Student: The target is an HTH cro/C1-type domain-containing protein from Gammaproteobacteria.

Target sequence: MEALTGGRLTLGETIQAIRQCDEIKQSDFAKKLGVSKSYLCDLEKNRKEVSLKKAVEFAKILEYSEEFFVQLALEDMFERQGLHFELKVSKAA

Starting nanobody: QVQLVESGGGLVQAGGSLRLSCAASGFTFSVWRMEWYRQAPGKEREGLADIFSNGHGTRYADSVKGRFTISRDNAKNTVYLQMNSLKPEDTAVYYCNVITVEKPEPRTDYWGQGTQVTVSA

Co-folded model of the target and the binder:
């Protein structure tokens, strides 16, 4: 039985959309990110928990906001624990 | 410019059916999950259904499960909501929604203007 996300984007869903918008094969995108193809496949399907350092690294490589990727990774971690929080991440001043 | 335009609303008797459409433009429709919401006067907006970018994953709120069906046609940049066995409680403005990620801004939440559905007893 499937439940609604309540409008939440996963990190994997976001990374998959970025790859597909640029029409890049999974194998080539995995090389760009410095990971194996199997890691990327699991990541895109939200079967792999991504560390905060990896989230920052991916954001830098893809030229996206580090705060946003960290926010997505944290929300994914909360969701894996059954916690449904809306998070906002900012860099310290 | 991202645009979401709902259509297909109207007046229908209880037990009837309607099919809503949401025409999308201004973004790469085929890569993003699409959602339907509704809002009745004086109530909070309620999420109803979503559909994954490839059209094979769908999720439903308990209030509409078994009666509503979400679908999409990526060739036409359109998402649909088939509403069957309508009840007066389904009376609301229906909205489609997408959240996208665009450079340089991280995330934008887009809404259509809505289409009114009125279900008479």
């Amino acid at each position: 039985m499937e439940a609604l996300t309540g409008g939440r984007l996963t990190l994997g869903e976001t990374i998959q959309a970025i790859r597909q918008c640029d029409e890049i094969k999974q194998s080539d995108f995995a090389k760009k990110l410095g990971v194996s193809k199997s890691y990327l496949c699991d990541l895109e399907k939200n079967r792999k928990e991504v560390s905060l350092k990896k989230a920052v690294e991916f954001a830098k490589i893809l030229e996206y906001s580090e705060e946003f990727f960290v926010q997505l990774a944290l929300e994914d971690m909360f969701e894996r624990q059954g916690l449904h929080f809306e998070l906002k991440v900012s860099k310290a001043a | 410019q991202v645009q979401l335009v709902e259509s297909g609303g109207g007046l229908v008797q209880a037990g009837g059916s309607l099919r809503l459409s949401c025409a999308a433009s201004g973004f790469t429709f085929s890569v993003w999950r699409m959602e339907w919401y509704r809002q009745a006067p004086g109530k909070e907006r309620e999420g109803l259904a979503d559909i994954f970018s490839n059209g094979h994953g769908t999720r439903y709120a308990d209030s509409v499960k078994g009666r509503f069906t979400i679908s999409r046609d990526n060739a036409k940049n359109t998402v649909y909501l088939q509403m069957n066995s309508l009840k007066p409680e389904d009376t609301a403005v229906y909205y489609c929604n997408v959240i996208t990620v665009e450079k340089p801004e991280p995330r934008t939440d887009y809404w259509g203007q809505g289409t009114q559905v009125t279900v008479s007893a």

All structures and binding effects here are predictions from modelled interfaces, not measurements.

Numbering each chain sequentially, what do the binder changes D50I and S53I do?

Tutor: Predicted binding is weaker. In the binder's CDR2, D50 rests against target L4, while S53 grazes target Q20. The variant cannot be placed reliably, so its contacts are unknown, and neither isoleucine can be blamed alone.

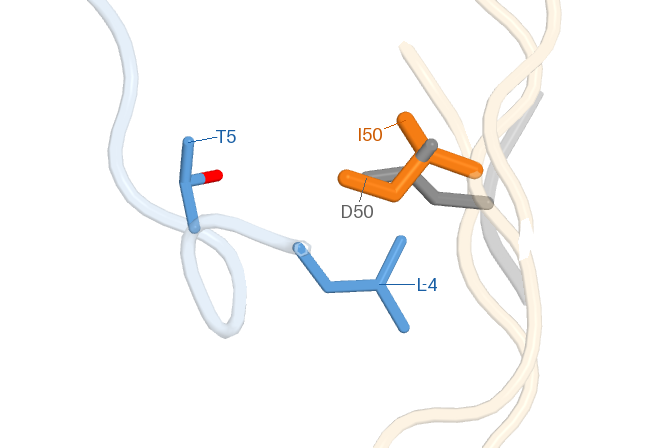
D50I beside target L4 and T5, with the old side chain gray, the new one orange and target residues blue. Dashes in these pictures mark polar contacts in a single prediction; a bond that most other predictions lack is treated as absent in the text.

Student: What about K103I with R107Q, in CDR3?

Tutor: The pair is predicted to be damaging. Binder K103 forms a salt bridge with target E63, hydrogen-bonds to the L62 backbone and lies against Y64, while binder R107 touches target F68. No dependable pose emerges, but isoleucine cannot supply lysine's polar interactions.

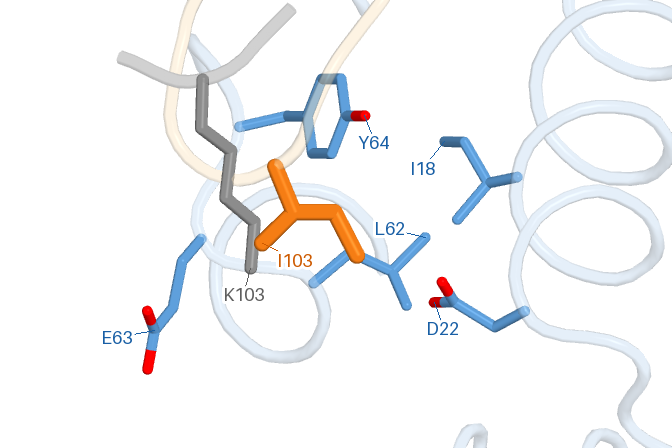
K103I with target L62, E63 and Y64.

Student: And K103I paired with L48M?

Tutor: Predicted binding is again weaker than for the starting sequence, with placement uncertain. Framework L48 only brushes target L4. The shared K103I suggests that losing the lysine matters, though neither round isolates it.

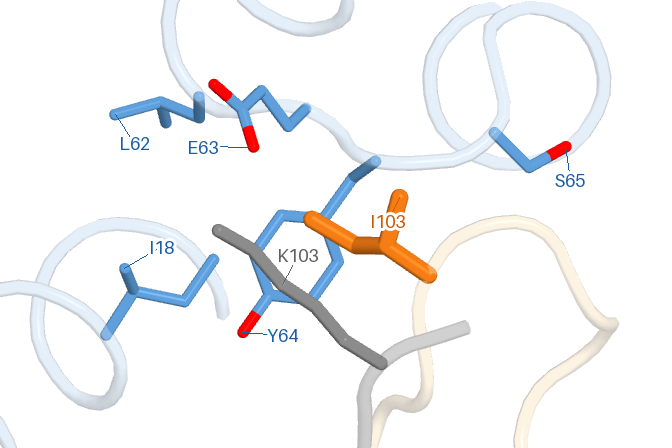
K103I laid onto the earlier pose, near target L62, E63 and Y64.

Student: How does V101L fare alone?

Tutor: It weakens predicted binding. Binder V101 nestles against target T14, Y64 and F68. Leucine is also hydrophobic but reaches farther, so it may fit poorly, although there is no trustworthy pose to confirm that.

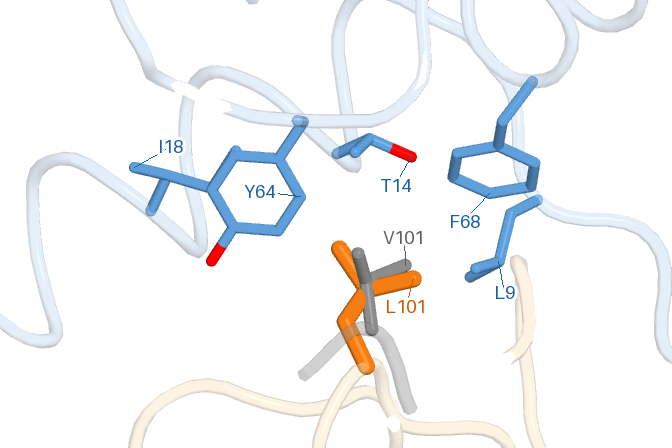
V101L among target T14, Y64 and F68.

Student: What happens with L48I and D109S?

Tutor: Predicted binding is stronger, and this becomes the parent sequence. Binder residue 48 skims target L4 before and after, and CDR3 residue 109 has no lasting target contact in either form. The contacts do not explain the gain.

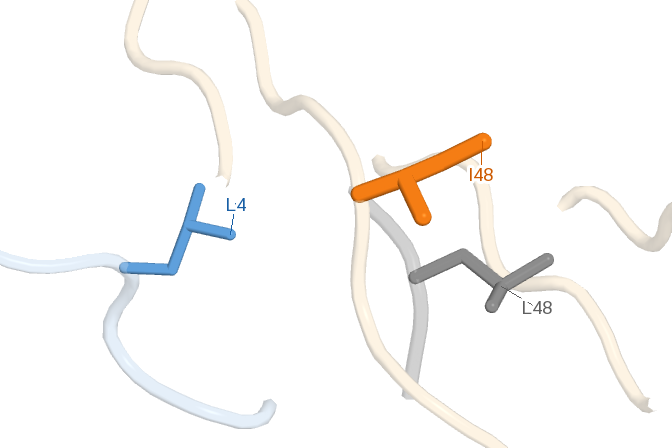
L48I beside target L4.

Student: From that parent, what do I48G and I99L do?

Tutor: They are predicted to be very damaging. In CDR3, I99 lies against target G7 and L9, and the variant's contacts are unresolved. Leucine's different branching may spoil that fit, or glycine at 48 may loosen the binder's framework.

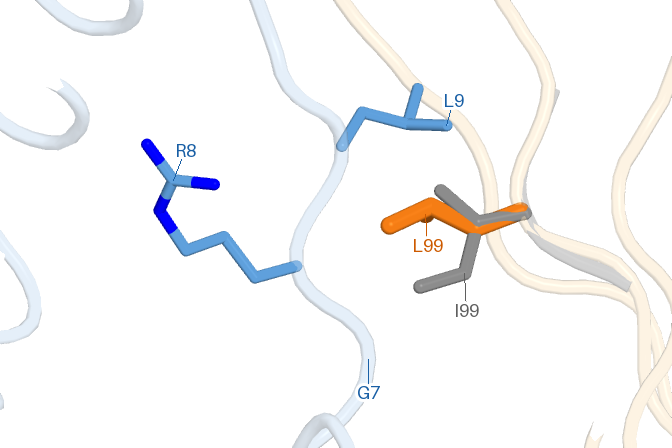
I99L with target G7, R8 and L9.

Student: How about I99D with R107G?

Tutor: Predicted binding is far weaker. In the parent sequence, R107 meets target F68 and forms a salt bridge with E75. Glycine removes that side chain, while aspartate at binder position 99 would bring charge near the target's hydrophobic L9. Either could hurt, but the variant has no reliable placement.

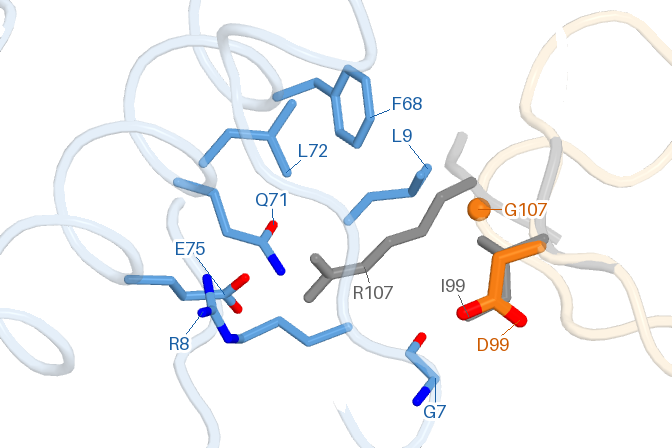
R107G and I99D laid onto the earlier pose, with target G7, L9, F68 and E75.

Student: What comes of D50T and T100V?

Tutor: This round weakens predicted binding. Binder D50 leans on target L4, whereas T50 only grazes target T5. CDR3 residue 100 makes no consistent contact either way. Losing the L4 contact may outweigh gains elsewhere, where binder K103 bonds to the target's L62 backbone and binder P106 meets target F68, but T100V could also contribute.

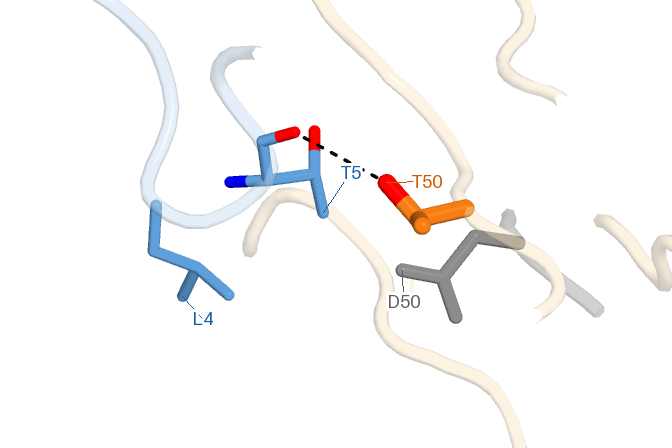
D50T near target L4 and T5.

Student: And V101L together with P104K?

Tutor: Weaker binding is predicted, without a settled pose. Binder P104 has only glancing contact with target Y64 and S65. Since V101L is unfavorable alone, disturbed packing around target Y64 and F68 is a plausible cause.

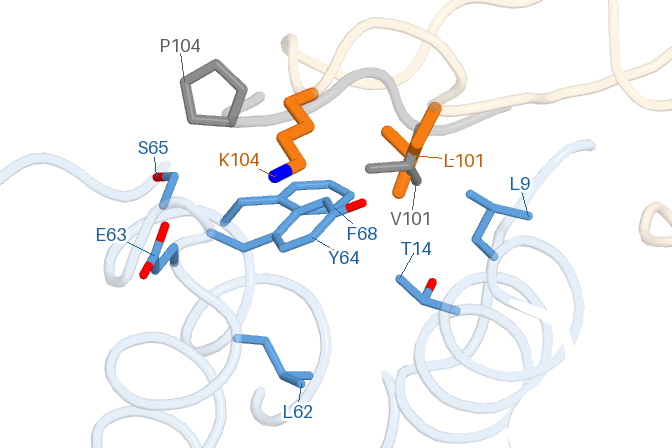
V101L and P104K with target T14, Y64, S65 and F68.

Student: What do K103D and R107S give?

Tutor: Much weaker predicted binding. The parent's K103 and R107 pair with target E63 and E75, respectively. Both positive charges disappear, and aspartate could repel E63, though the new arrangement is too uncertain to show this.

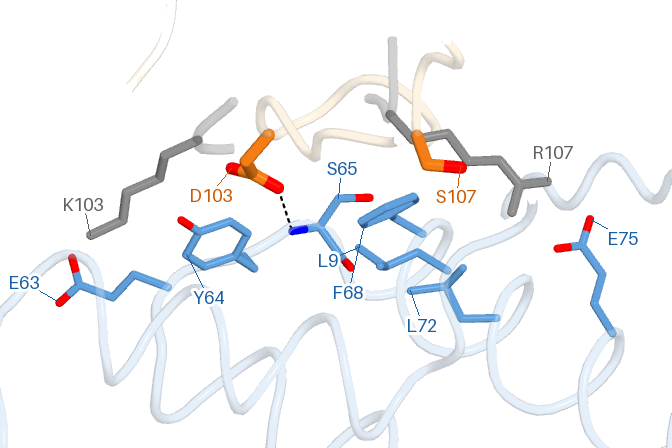
K103D and R107S with target E63, Y64, F68 and E75.

Student: What does S30R do in CDR1?

Tutor: It is predicted to be advantageous and joins the parent sequence. Binder S30 has no stable partner, but arginine reaches the target's Q20 backbone with a hydrogen bond and E23 with a salt bridge. Its length and positive charge probably explain the gain. Elsewhere, target T5 trades hydrogen bonds with binder R33 and E35 for one with R59.

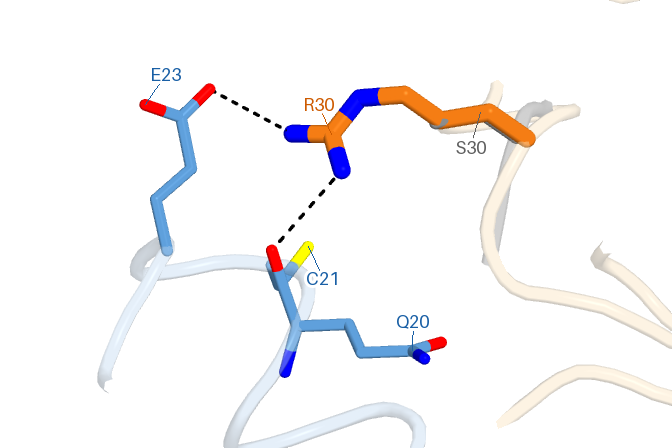
S30R with target Q20, C21 and E23.

Student: How do D50R and V101L fare?

Tutor: Predicted binding is far weaker, and the variant cannot be positioned with confidence. The parent's D50 touches target L4, and its V101 touches target Y64 and F68. A bulky, oppositely charged residue at 50 may compound the cost of leucine at 101.

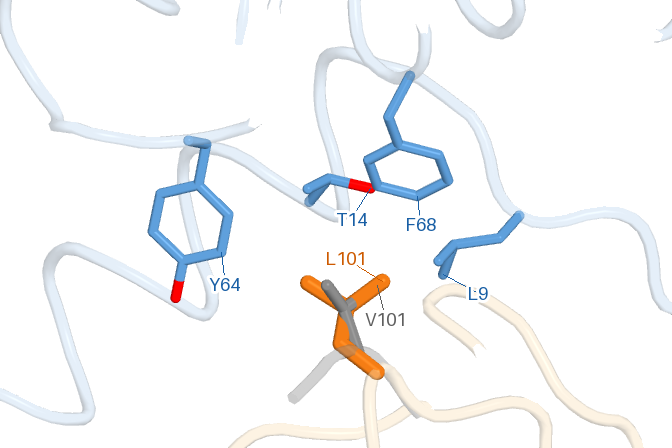
V101L near target L9, T14, Y64 and F68.

Student: What about R30D with E105T?

Tutor: Together they are predicted to be severely damaging. Binder D30 loses arginine's links to target Q20 and E23, and its charge may repel E23. In CDR3, T105 still touches target S65 and F68 but lacks glutamate's hydrogen bond to S65. Binder R59 also loses contacts with the target's N-terminus, so several losses may add up.

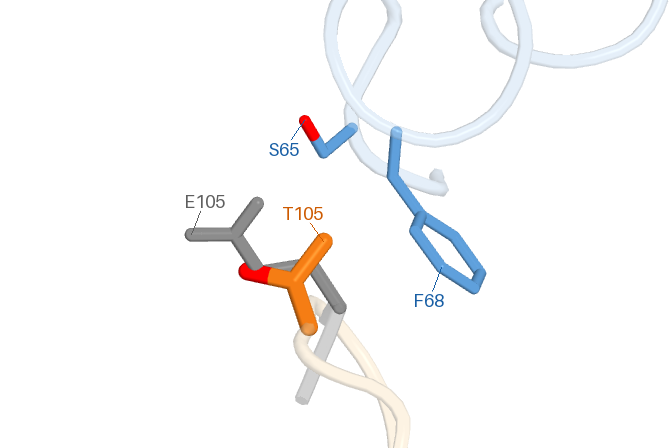
E105T beside target S65 and F68.

Student: And G47I with R107L?

Tutor: These are predicted to be tolerated, with binding about unchanged, so the parent sequence stays. Framework I47 sits against target L4, which glycine hardly reaches. Binder L107 keeps contact with target L9 and F68 but gives up the E75 salt bridge. Gains and losses may cancel.

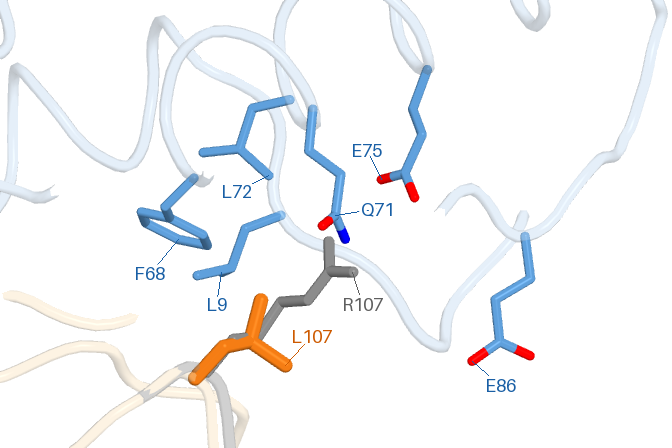
R107L with target L9, F68 and E75.

Student: What happens with two prolines, S53P and R107P?

Tutor: Predicted binding is stronger, and both are carried forward. Binder residue 53 remains marginal at target Q20. Binder P107 only brushes target L9, losing arginine's contacts with F68 and E75. The contacts do not account for the improvement. Proline restricts the backbone and might hold either loop in a useful shape, but that is conjecture.

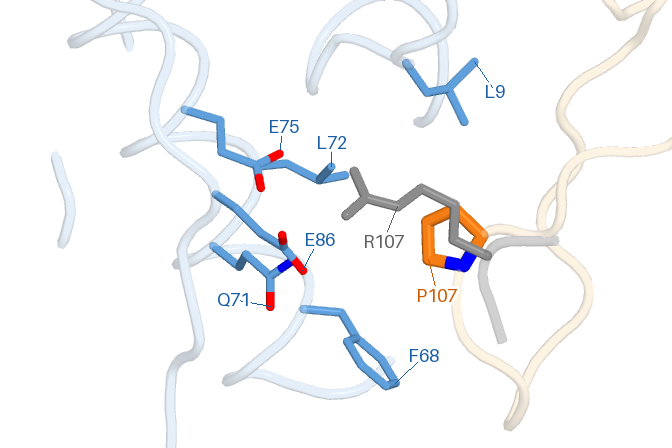
R107P with target L9, F68, L72 and E75.

Student: How about V31Y and G47Y?

Tutor: The prediction is much weaker binding. In CDR1, V31 fits against A17 and Q20 on a target helix, while framework G47 lies just within reach of target L4. Tyrosine may be too bulky at either site, though no credible pose shows where.

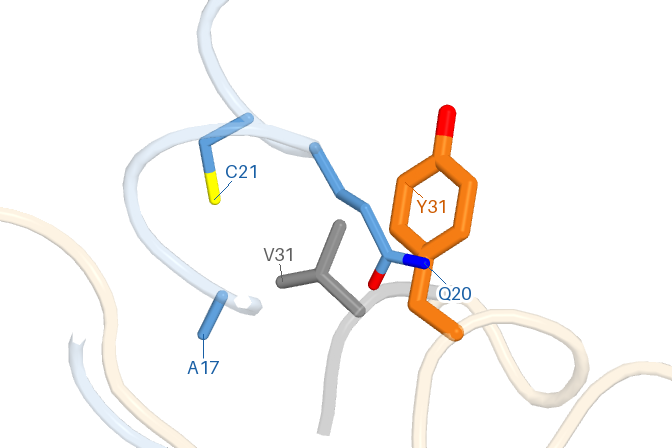
V31Y beside target A17, Q20 and C21.

Student: What do G47E and P104G do?

Tutor: They are predicted to be advantageous, and both enter the parent sequence. Binder E47 lies against target L4 and hydrogen-bonds to the backbone of T5 and G6, a good use of a carboxylate beside a loop. Binder residue 104 has no persistent contact before or after. Nearby, binder V101 and P107 gain contact with target T14 and L72, respectively, while binder K103 loses its bond to target L62. E47 offers the most direct explanation, but glycine may also help CDR3 settle.

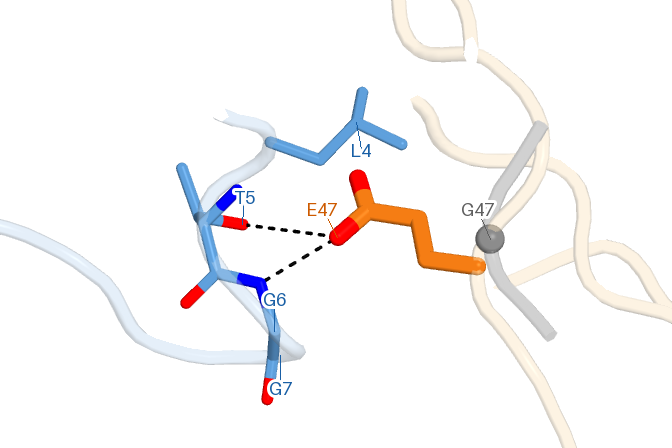
G47E with target L4, T5, G6 and G7.

Student: Which design is best overall?

Tutor: The one carrying S30R, G47E, L48I, S53P, P104G, R107P and D109S. Its predicted binding is far stronger than the starting nanobody's, and its interface is modelled with confidence.

Final sequence: QVQLVESGGGLVQAGGSLRLSCAASGFTFRVWRMEWYRQAPGKEREEIADIFPNGHGTRYADSVKGRFTISRDNAKNTVYLQMNSLKPEDTAVYYCNVITVEKGEPPTSYWGQGTQVTVSA

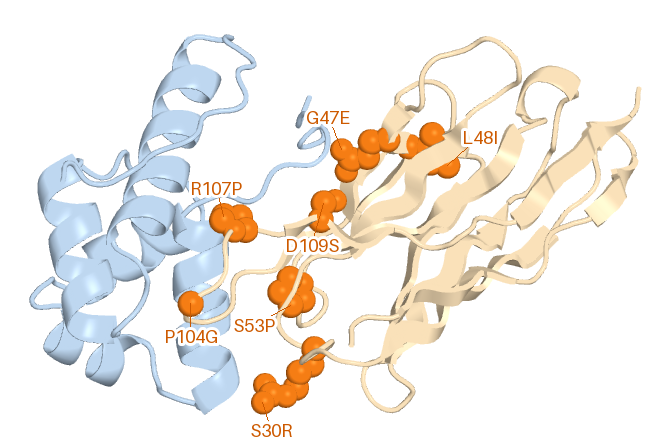
The whole final complex, with the target pale blue, the binder pale orange and side chains that differ from the start as orange spheres.

Student: So what does this target want from a binder?

Tutor: The predictions favor long, positive side chains facing its glutamates: binder R30, R33 and K103 pair with target E23, E13 and E63, respectively. Only the benefit of R30 is isolated by a single change.

They also favor closely fitted hydrophobic residues. Binder V31 and W32 meet the target helix around A17, binder I99 covers target G7 to L9, and binder V101 meets target T14 and Y64. The binder's P106 and P107 lie against target F68, so position 107 need not be charged.

Along the target's N-terminal loop, the favored design offers hydrogen-bonding groups from binder E35, Y37, E47 and R59, and keeps binder D50 against target L4.

The predictions argue against leucine at binder position 101. More tentatively, because these changes come in pairs, they discourage acidic residues at 30, 99 or 103, replacing D50, I99 or K103, glycine at 48, and tyrosines at 31 and 47.